Mutations at the interface of a nanobody and a zinc ribbon protein

The target is a zinc ribbon domain-containing protein from Bacteroidota: MDKELAKYIIKYYGGLLNDYERKAYQHILSMSKLGWRRKNKKLLKAYESKGWISTDPKVLELIKNGTEEFFRITAQRILNDHNEQIFINNCSKCKKLTRTPEARQCRHCGNKWFDESKPE
The starting binder is a nanobody, with residues numbered sequentially along the chain: QVQLQESGGGLVQAGGSLRLSCAASGRTSDLFSMGWFRQAPGKEREFVAAVLVNYGFTYYADSVKGRFTISRDNAKNTVFLQMNSLKPEDTAVYYCAGSTDNRVRRSPSSVDYWGKGTQVTVSS

Structure prediction before any mutation:
């Protein structure tokens, strides 16, 4: 499973997350922002009350094996359920994934495509 | 050019299992996806399953989700279709398909290379 494609799908197709996946993703982002401060119980409680982190066992189960595993499993589910909505924007020259679904230049080899790009 | 060779078709009882294989040869580095379509007599060729060959992600037609599993071996030139809980309506010629199109699509028109097909017959 390709890590970059999984991150790309989660970042640009996050509207396709289900409710538990959305809470898990928010939890991951919030815990990353907190860093070492996640040992501060008052701060965690404040984050929890705002819905920025979760104590729901169903949410925690989704992330129990780490962020990369969560992205992989969630991206795979999105492709299973919503593949017609997904545009994987590969460079036609070097075949590597570009930065965004709307990119018109490859960040890897510099190839550009302005007249060949087509919306979904 | 890419050549696709299917194998593994045959006759099976309803509820049974069958595993199809598709070996790709030639300029296989050009492929974005490999997968399977099927065609029953008098019907249009329909999408079954595909894998994004360099990414390992898979997707399925709704009619086969949970029953069929597409996979690719570590050598990256062969894909498999494991067909479980087969029904008479799964009876069709199954075609291996390869595409160089860098979009996720289910249409036969997106396919650049077809295999010759292998018959799957599910009897009641």
């Amino acid at each position: 499973m390709d890590k970059e494609l999984a991150k790309y799908i989660i970042k640009y197709y996050g509207g396709l997350l289900n409710d538990y996946e959305r809470k898990a993703y928010q939890h991951i982002l919030s815990m990353s922002k907190l860093g070492w401060r996640r040992k501060n119980k008052k701060l965690l409680k404040a984050y929890e009350s705002k819905g920025w982190i979760s104590t729901d066992p169903k949410v925690l189960e989704l992330i129990k094996n780490g962020t990369e595993e969560f992205f992989r499993i969630t991206a795979q589910r999105i492709l299973n359920d919503h593949n017609e909505q997904i545009f994987i924007n590969n460079c036609s020259k070097c075949k590597k994934l570009t930065r965004t679904p709307e990119a018109r230049q490859c960040r890897h080899c510099g190839n550009k495509w302005f007249d060949e790009s087509k919306p979904e | 050019q890419v050549q696709l060779q299917e194998s593994g078709g045959g006759l099976v009882q309803a509820g049974g299992s069958l595993r199809l294989s598709c070996a790709a040869s030639g300029r296989t580095s050009d492929l974005f996806s490999m997968g399977w379509f099927r065609q029953a007599p008098g019907k249009e060729r329909e999408f079954v399953a595909a894998v994004l060959v360099n990414y390992g992600f898979t997707y399925y037609a709704d009619s086969v989700k949970g029953r069929f599993t597409i996979s690719r071996d570590n050598a990256k030139n062969t894909v498999f279709l494991q067909m479980n809980s087969l029904k008479p309506e799964d009876t069709a010629v199954y075609y291996c398909a390869g595409s160089t199109d860098n979009r996720v699509r289910r249409s036969p028109s997106s396919v650049d290379y077809w295999g010759k097909g292998t018959q799957v017959t599910v009897s009641s």
The structures and the effects on binding described here are all computed, not measured, and experiments may disagree with them.

The first design carries two mutations, Thr58Trp and Arg103Gln. In the starting nanobody, the backbone of Thr58 hydrogen-bonds to the target's Gln76, while Arg103 packs against the target's Phe87 and Lys118. The pair is predicted to be advantageous, and it becomes the running best. Trp58 keeps the backbone bond and adds packing on Met1 and Gln76; Gln103 still meets Phe87 but leaves Lys118. Removing one positive charge from beside another may contribute, though the two mutations are not separated.

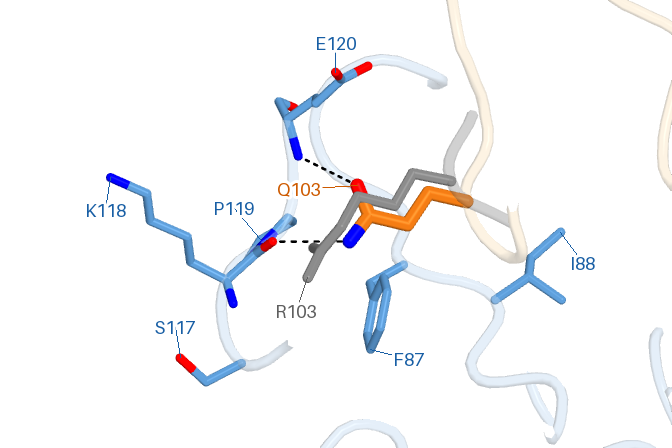
Arg103Gln on the binder, with the old side chain in gray, the new one in orange and target residues, including Phe87 and Lys118, in blue. Each close-up shows one of several predicted models, with close polar atoms joined by dashes; only those that persist from model to model count as bonds in the text.

The next design combines Asn102Tyr, Gln103Phe and Arg105Asn. The side chain of Asn102 hydrogen-bonds to the backbone of the target's Asn90, Gln103 packs on Phe87, and Arg105 makes only slight contact with Glu120. The combination is computed to be strongly unfavorable, and the running best stands. The model no longer settles on a reliable placement, so no new contacts can be read. Two added aromatic rings may be too bulky for this arrangement.

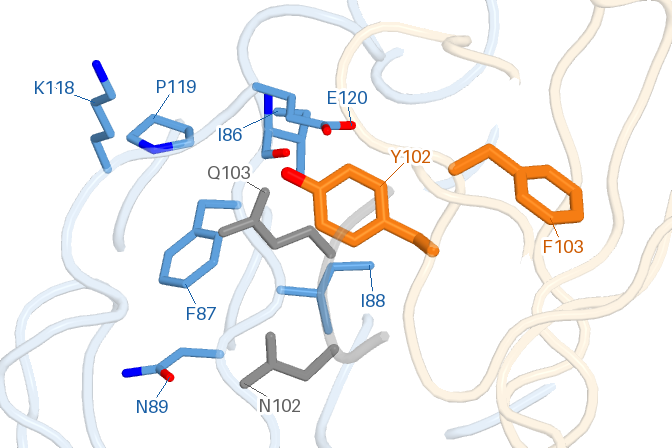
Asn102Tyr and Gln103Phe laid onto the earlier design's pose, near target residues Phe87 and Ile88.

Asn102Tyr returns in the third design, now with Gly56Lys. Gly56 lies in the second binding loop and only grazes the target's Met1; Asn102 still holds the backbone of Asn90. The predicted loss is large, and neither mutation is kept. The interface cannot be modelled with confidence, and the earlier contacts alone do not explain why.

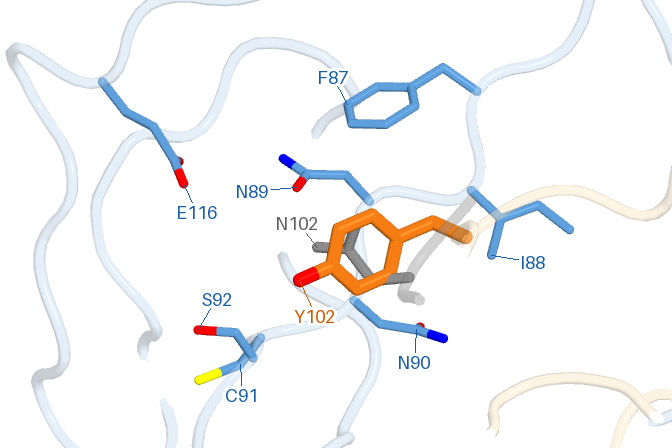
Asn102Tyr on the binder, near target residues Phe87, Ile88 and Asn90.

The fourth design brings Tyr55Met, Thr100Trp and Asn102Thr. Tyr55 is a hub: it packs on the target's Asp2, Leu5, Ile88 and Asn90, hydrogen-bonds to Asn90, and shares a backbone-to-backbone bond with Asp2. Thr100 barely reaches Lys95. Together the mutations are predicted to be severely damaging, and the running best is unchanged. No dependable pose emerges; methionine can fill greasy space but lacks tyrosine's hydroxyl, which may matter beside Asn90.

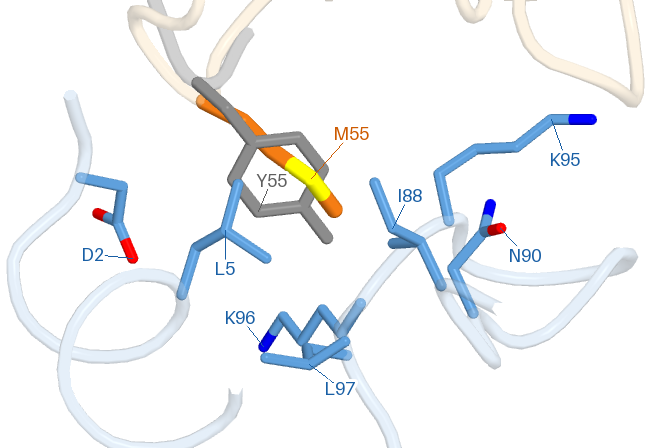
Tyr55Met on the binder, near target residues Asp2, Leu5, Ile88 and Asn90.

In the fifth design, Phe57Leu joins Arg105Lys and Arg106Tyr. Phe57 packs on the target's Met1, Leu5, Ala6, Ala75, Gln76 and Leu79. Arg106 hydrogen-bonds to Asn83 and forms a salt bridge with Glu84. This is computed to be highly unfavorable, and all three mutations are dropped. The binding mode becomes uncertain. Tyrosine cannot replace the charge of Arg106, a plausible part of the loss.

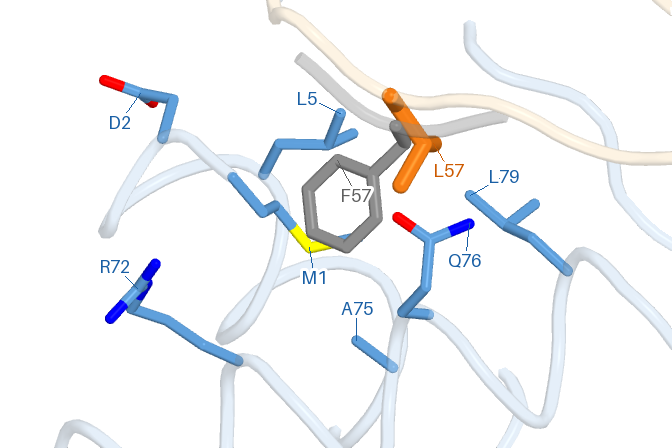
Phe57Leu on the binder, near target residues Met1, Leu5, Gln76 and Leu79.

The sixth design pairs Leu52Phe with Trp58Tyr. Leu52 lightly touches the target's Leu5, Leu79 and Ile88, and Trp58 covers Met1 and Gln76. A large loss is predicted, so Leu52 and Trp58 stay. The model gives no trustworthy placement; a bigger ring at position 52 may crowd its surroundings, but the known contacts cannot confirm it.

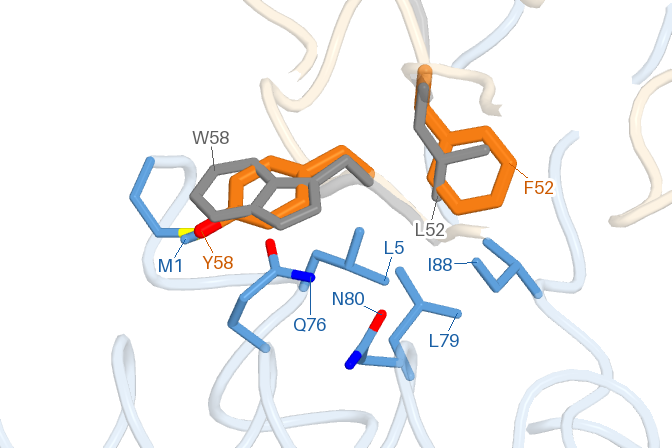
Trp58Tyr and Leu52Phe on the binder, near target residues Met1, Leu5, Gln76 and Leu79.

Tyr55Ala and Arg106Leu make up the seventh design, touching the tyrosine hub and the arginine that pairs with Glu84. The result is predicted to be strongly damaging, and the running best holds. Again the pose is unreliable. Alanine removes nearly all of the tyrosine side chain and leucine removes a charge, so either could contribute.

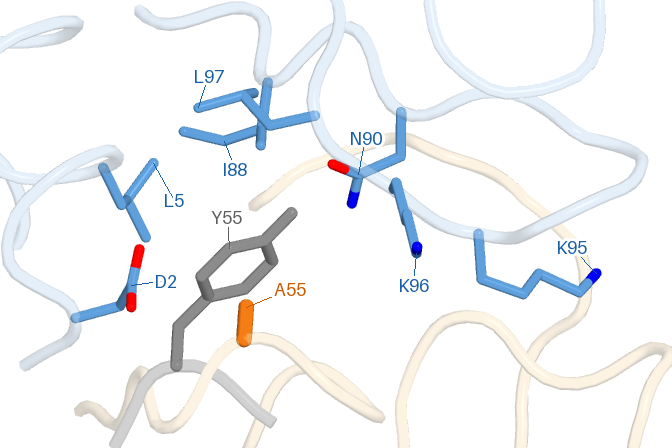
Tyr55Ala on the binder, near target residues Asp2, Leu5, Ile88 and Asn90.

The eighth design changes three contact residues at once: Tyr55Val, Phe57Val and Asn102Gly. Between them, the old side chains cover Leu5, Ile88 and Leu79 and bond to Asn90. The computed effect is heavily unfavorable, and none is carried forward. With no settled pose to inspect, the likeliest reading is that the smaller side chains leave too little contact surface.

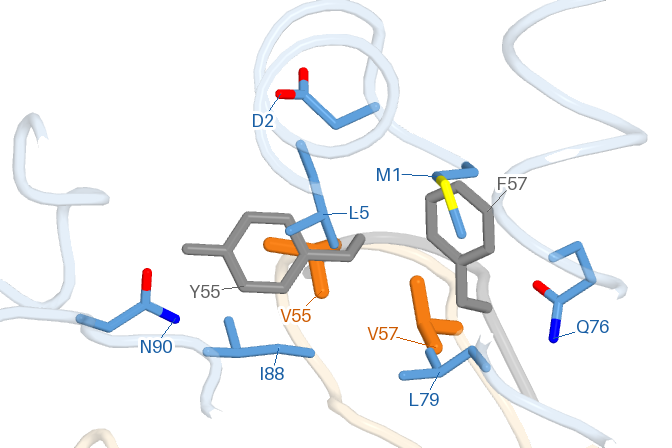
Phe57Val and Tyr55Val on the binder, near target residues Leu5, Leu79, Ile88 and Asn90.

Asp30Phe, Tyr55Asn and Arg106Lys form the ninth design. Asp30 has no lasting contact with the target, whereas Tyr55 and Arg106 have the roles already described. The predicted loss is again large, and the running best remains. The modelled placement is not dependable. Lysine keeps the positive charge of Arg106, so charge alone does not account for the result; asparagine's loss of the aromatic ring may be part of it.

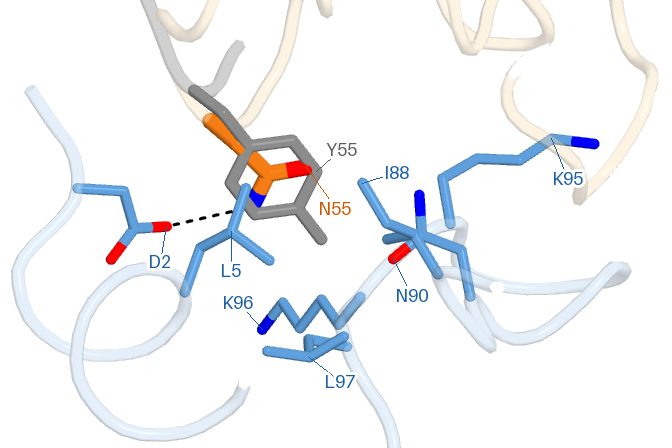
Tyr55Asn on the binder, near target residues Asp2, Leu5, Ile88 and Asn90.

The tenth design repeats Gly56Lys and Asn102Tyr from the third and adds Tyr59Thr. Tyr59 packs on the target's Asn83. This time the set is predicted to be greatly advantageous, and all three mutations enter the running best. The pose shifts: Thr59 hydrogen-bonds to Asn80, Tyr102 packs on Phe87, Asn90, Lys118 and Pro119, and Lys56 packs on Met1 and Asp2, with backbone bonds to both. Since only Tyr59Thr separates this design from the third, it makes the difference in this context, perhaps because the smaller threonine leaves room for the new pose.

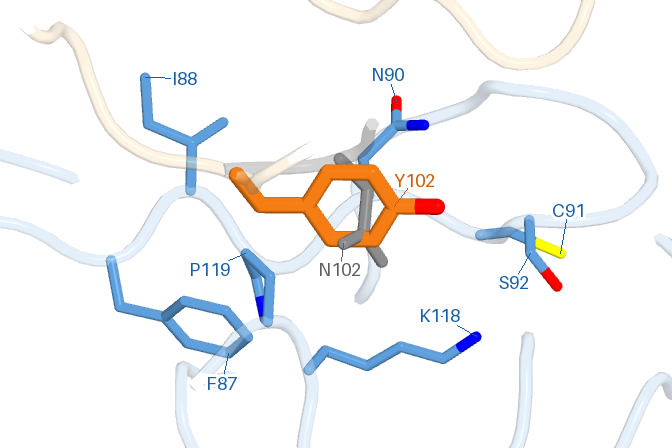
Asn102Tyr on the binder, near target residues Phe87, Asn90, Lys118 and Pro119.

The eleventh design applies Lys56Asp, Trp58Thr and Gln103Tyr. In the shifted pose, Trp58 retains only its backbone bond to Gln76, and the side chain of Gln103 hydrogen-bonds to the backbone of Glu84. The trio is computed to be favorable and becomes the running best. Asp56 keeps the backbone bonds and adds a side-chain bond to the backbone of Met1; Tyr103 packs on Glu84, Ile86 and Phe87, while Thr58 has little contact. An acidic side chain plausibly suits the target's chain start, where a positive charge is expected.

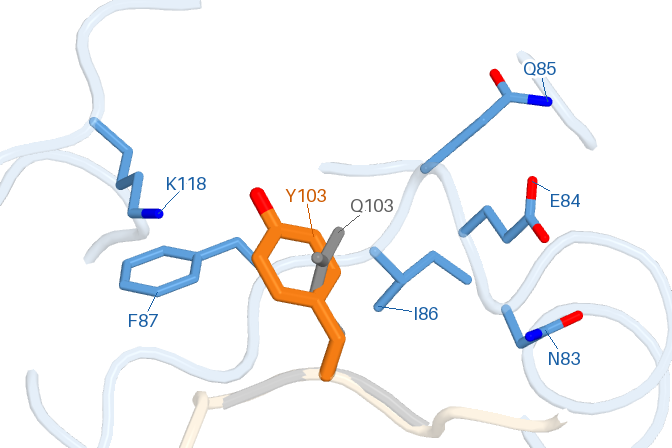
Gln103Tyr on the binder, near target residues Glu84, Ile86 and Phe87.

The twelfth design has Tyr55Arg and Val104Thr. Tyr55 now also packs on the target's Leu97 and hydrogen-bonds to its backbone, and Val104 packs on Leu79 and Asn83. The pair is predicted to be very damaging, and neither is retained. Confidence in the pose is lost. Arginine brings a positive charge close to Lys95 and Lys96, a possible source of repulsion.

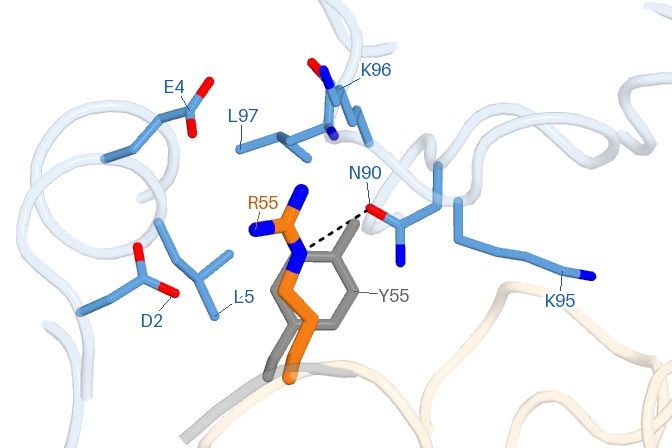
Tyr55Arg on the binder, near target residues Asp2, Leu5, Asn90 and Leu97.

Leu52Gln, Tyr55Ser and Tyr103Met come together in the thirteenth design. Leu52 has slight contact with Ile88, and both tyrosines pack broadly. A large predicted loss follows, leaving the running best as it is. No reliable interface is modelled; serine keeps a hydroxyl at position 55 but not the ring, which suggests that a hydroxyl alone is insufficient.

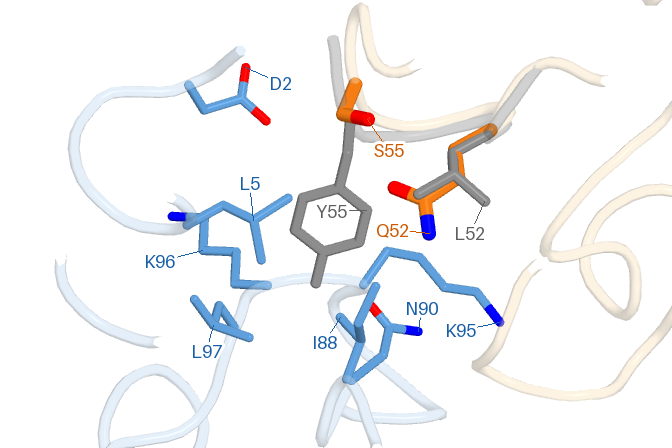
Tyr55Ser and Leu52Gln laid onto the earlier design's pose, near target residues Asp2, Leu5, Ile88 and Asn90.

The fourteenth design reverses one earlier change with Thr59Tyr and adds Tyr103Arg. Thr59 bonds to Asn80, and Tyr103 covers Ile86 and Phe87. Computed binding is far less favorable, so Thr59 and Tyr103 are kept. The placement is too uncertain to interpret, though restoring the bulk of tyrosine at position 59 may disturb the shifted pose.

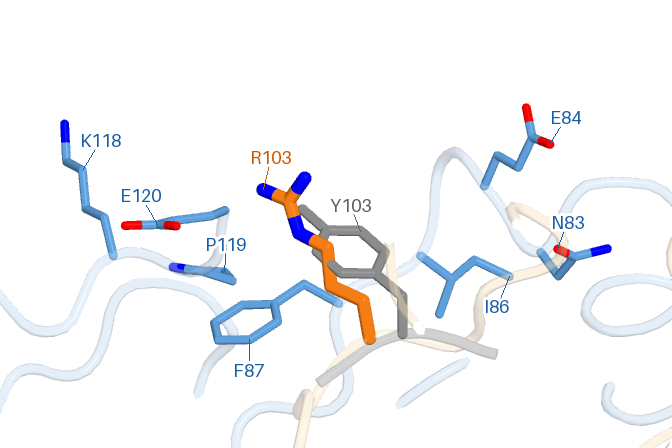
Tyr103Arg on the binder, near target residues Glu84, Ile86 and Phe87.

In the fifteenth design, Phe57Arg accompanies Tyr103Leu. Phe57 now packs on Met1, Gln76, Leu79 and Asn80. The pair is predicted to be sharply damaging and is not adopted. The pose is again unresolved; a charged side chain is a poor match for the greasy surfaces of Met1 and Leu79.

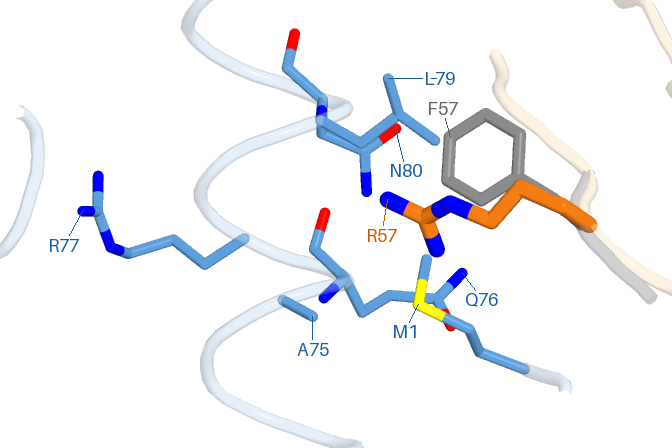
Phe57Arg laid onto the earlier design's pose, near target residues Met1, Gln76, Leu79 and Asn80.

The sixteenth design joins Tyr55Leu to Asp56Val. Tyr55 remains the hub, and Asp56 holds Met1 and Asp2. The mutations are computed to be strongly unfavorable, and the running best stays. Here some contacts can be read: Leu55 has no steady partner, while Val56 keeps a backbone bond with Asp2 but loses Met1. Neither new side chain can hydrogen-bond, which fits the loss.

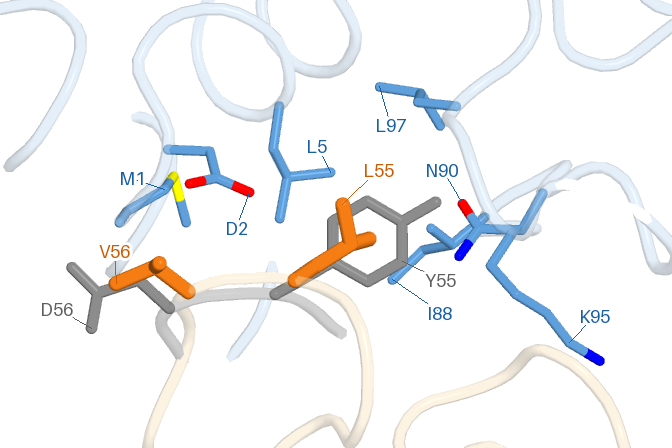
Tyr55Leu and Asp56Val on the binder, near target residues Met1, Asp2, Leu5 and Asn90.

The best design overall is therefore the eleventh, with a large predicted gain over the starting nanobody: QVQLQESGGGLVQAGGSLRLSCAASGRTSDLFSMGWFRQAPGKEREFVAAVLVNYDFTTYADSVKGRFTISRDNAKNTVFLQMNSLKPEDTAVYYCAGSTDYYVRRSPSSVDYWGKGTQVTVSS

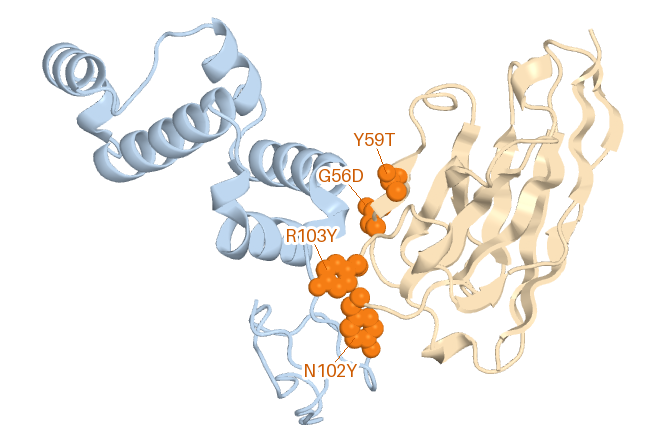
The whole complex, with the target in pale blue, the binder in pale orange and the side chains that differ from the start as orange spheres.

For this target, the predictions favor a tyrosine at position 55, reaching Asp2, Leu5, Ile88, Asn90 and Leu97 with both a ring and a hydroxyl. Seven replacements there, whether small, greasy, polar or charged, all occur in strongly unfavorable designs, though always beside other mutations. Position 57 appears to need a large aromatic side chain against Met1 and Leu79; leucine, valine and arginine all accompany losses, with the same caveat.

The clearest lesson concerns position 59. Threonine there allows Lys56 and Tyr102 to work together, whereas the same two mutations fail beside Tyr59. Tyr102 is thus worth having only in a suitable context. At position 103, tyrosine suits Ile86 and Phe87 in the shifted pose, while methionine, leucine and arginine appear only in losing combinations there. Aspartate at position 56 suits the backbone of Met1, although lysine also occurs in an improved design.

Other positions are less certain. Tryptophan and threonine at position 58 each belong to improved designs, so neither is clearly preferred. Arg106 looks worth keeping, but its replacements are tested only in the earlier pose; in the best design it bonds to Asn80 rather than Glu84. Overall, the predictions favor keeping the aromatic contacts at 55 and 57, matching an acidic side chain to the target's chain start, and avoiding bulk at position 59.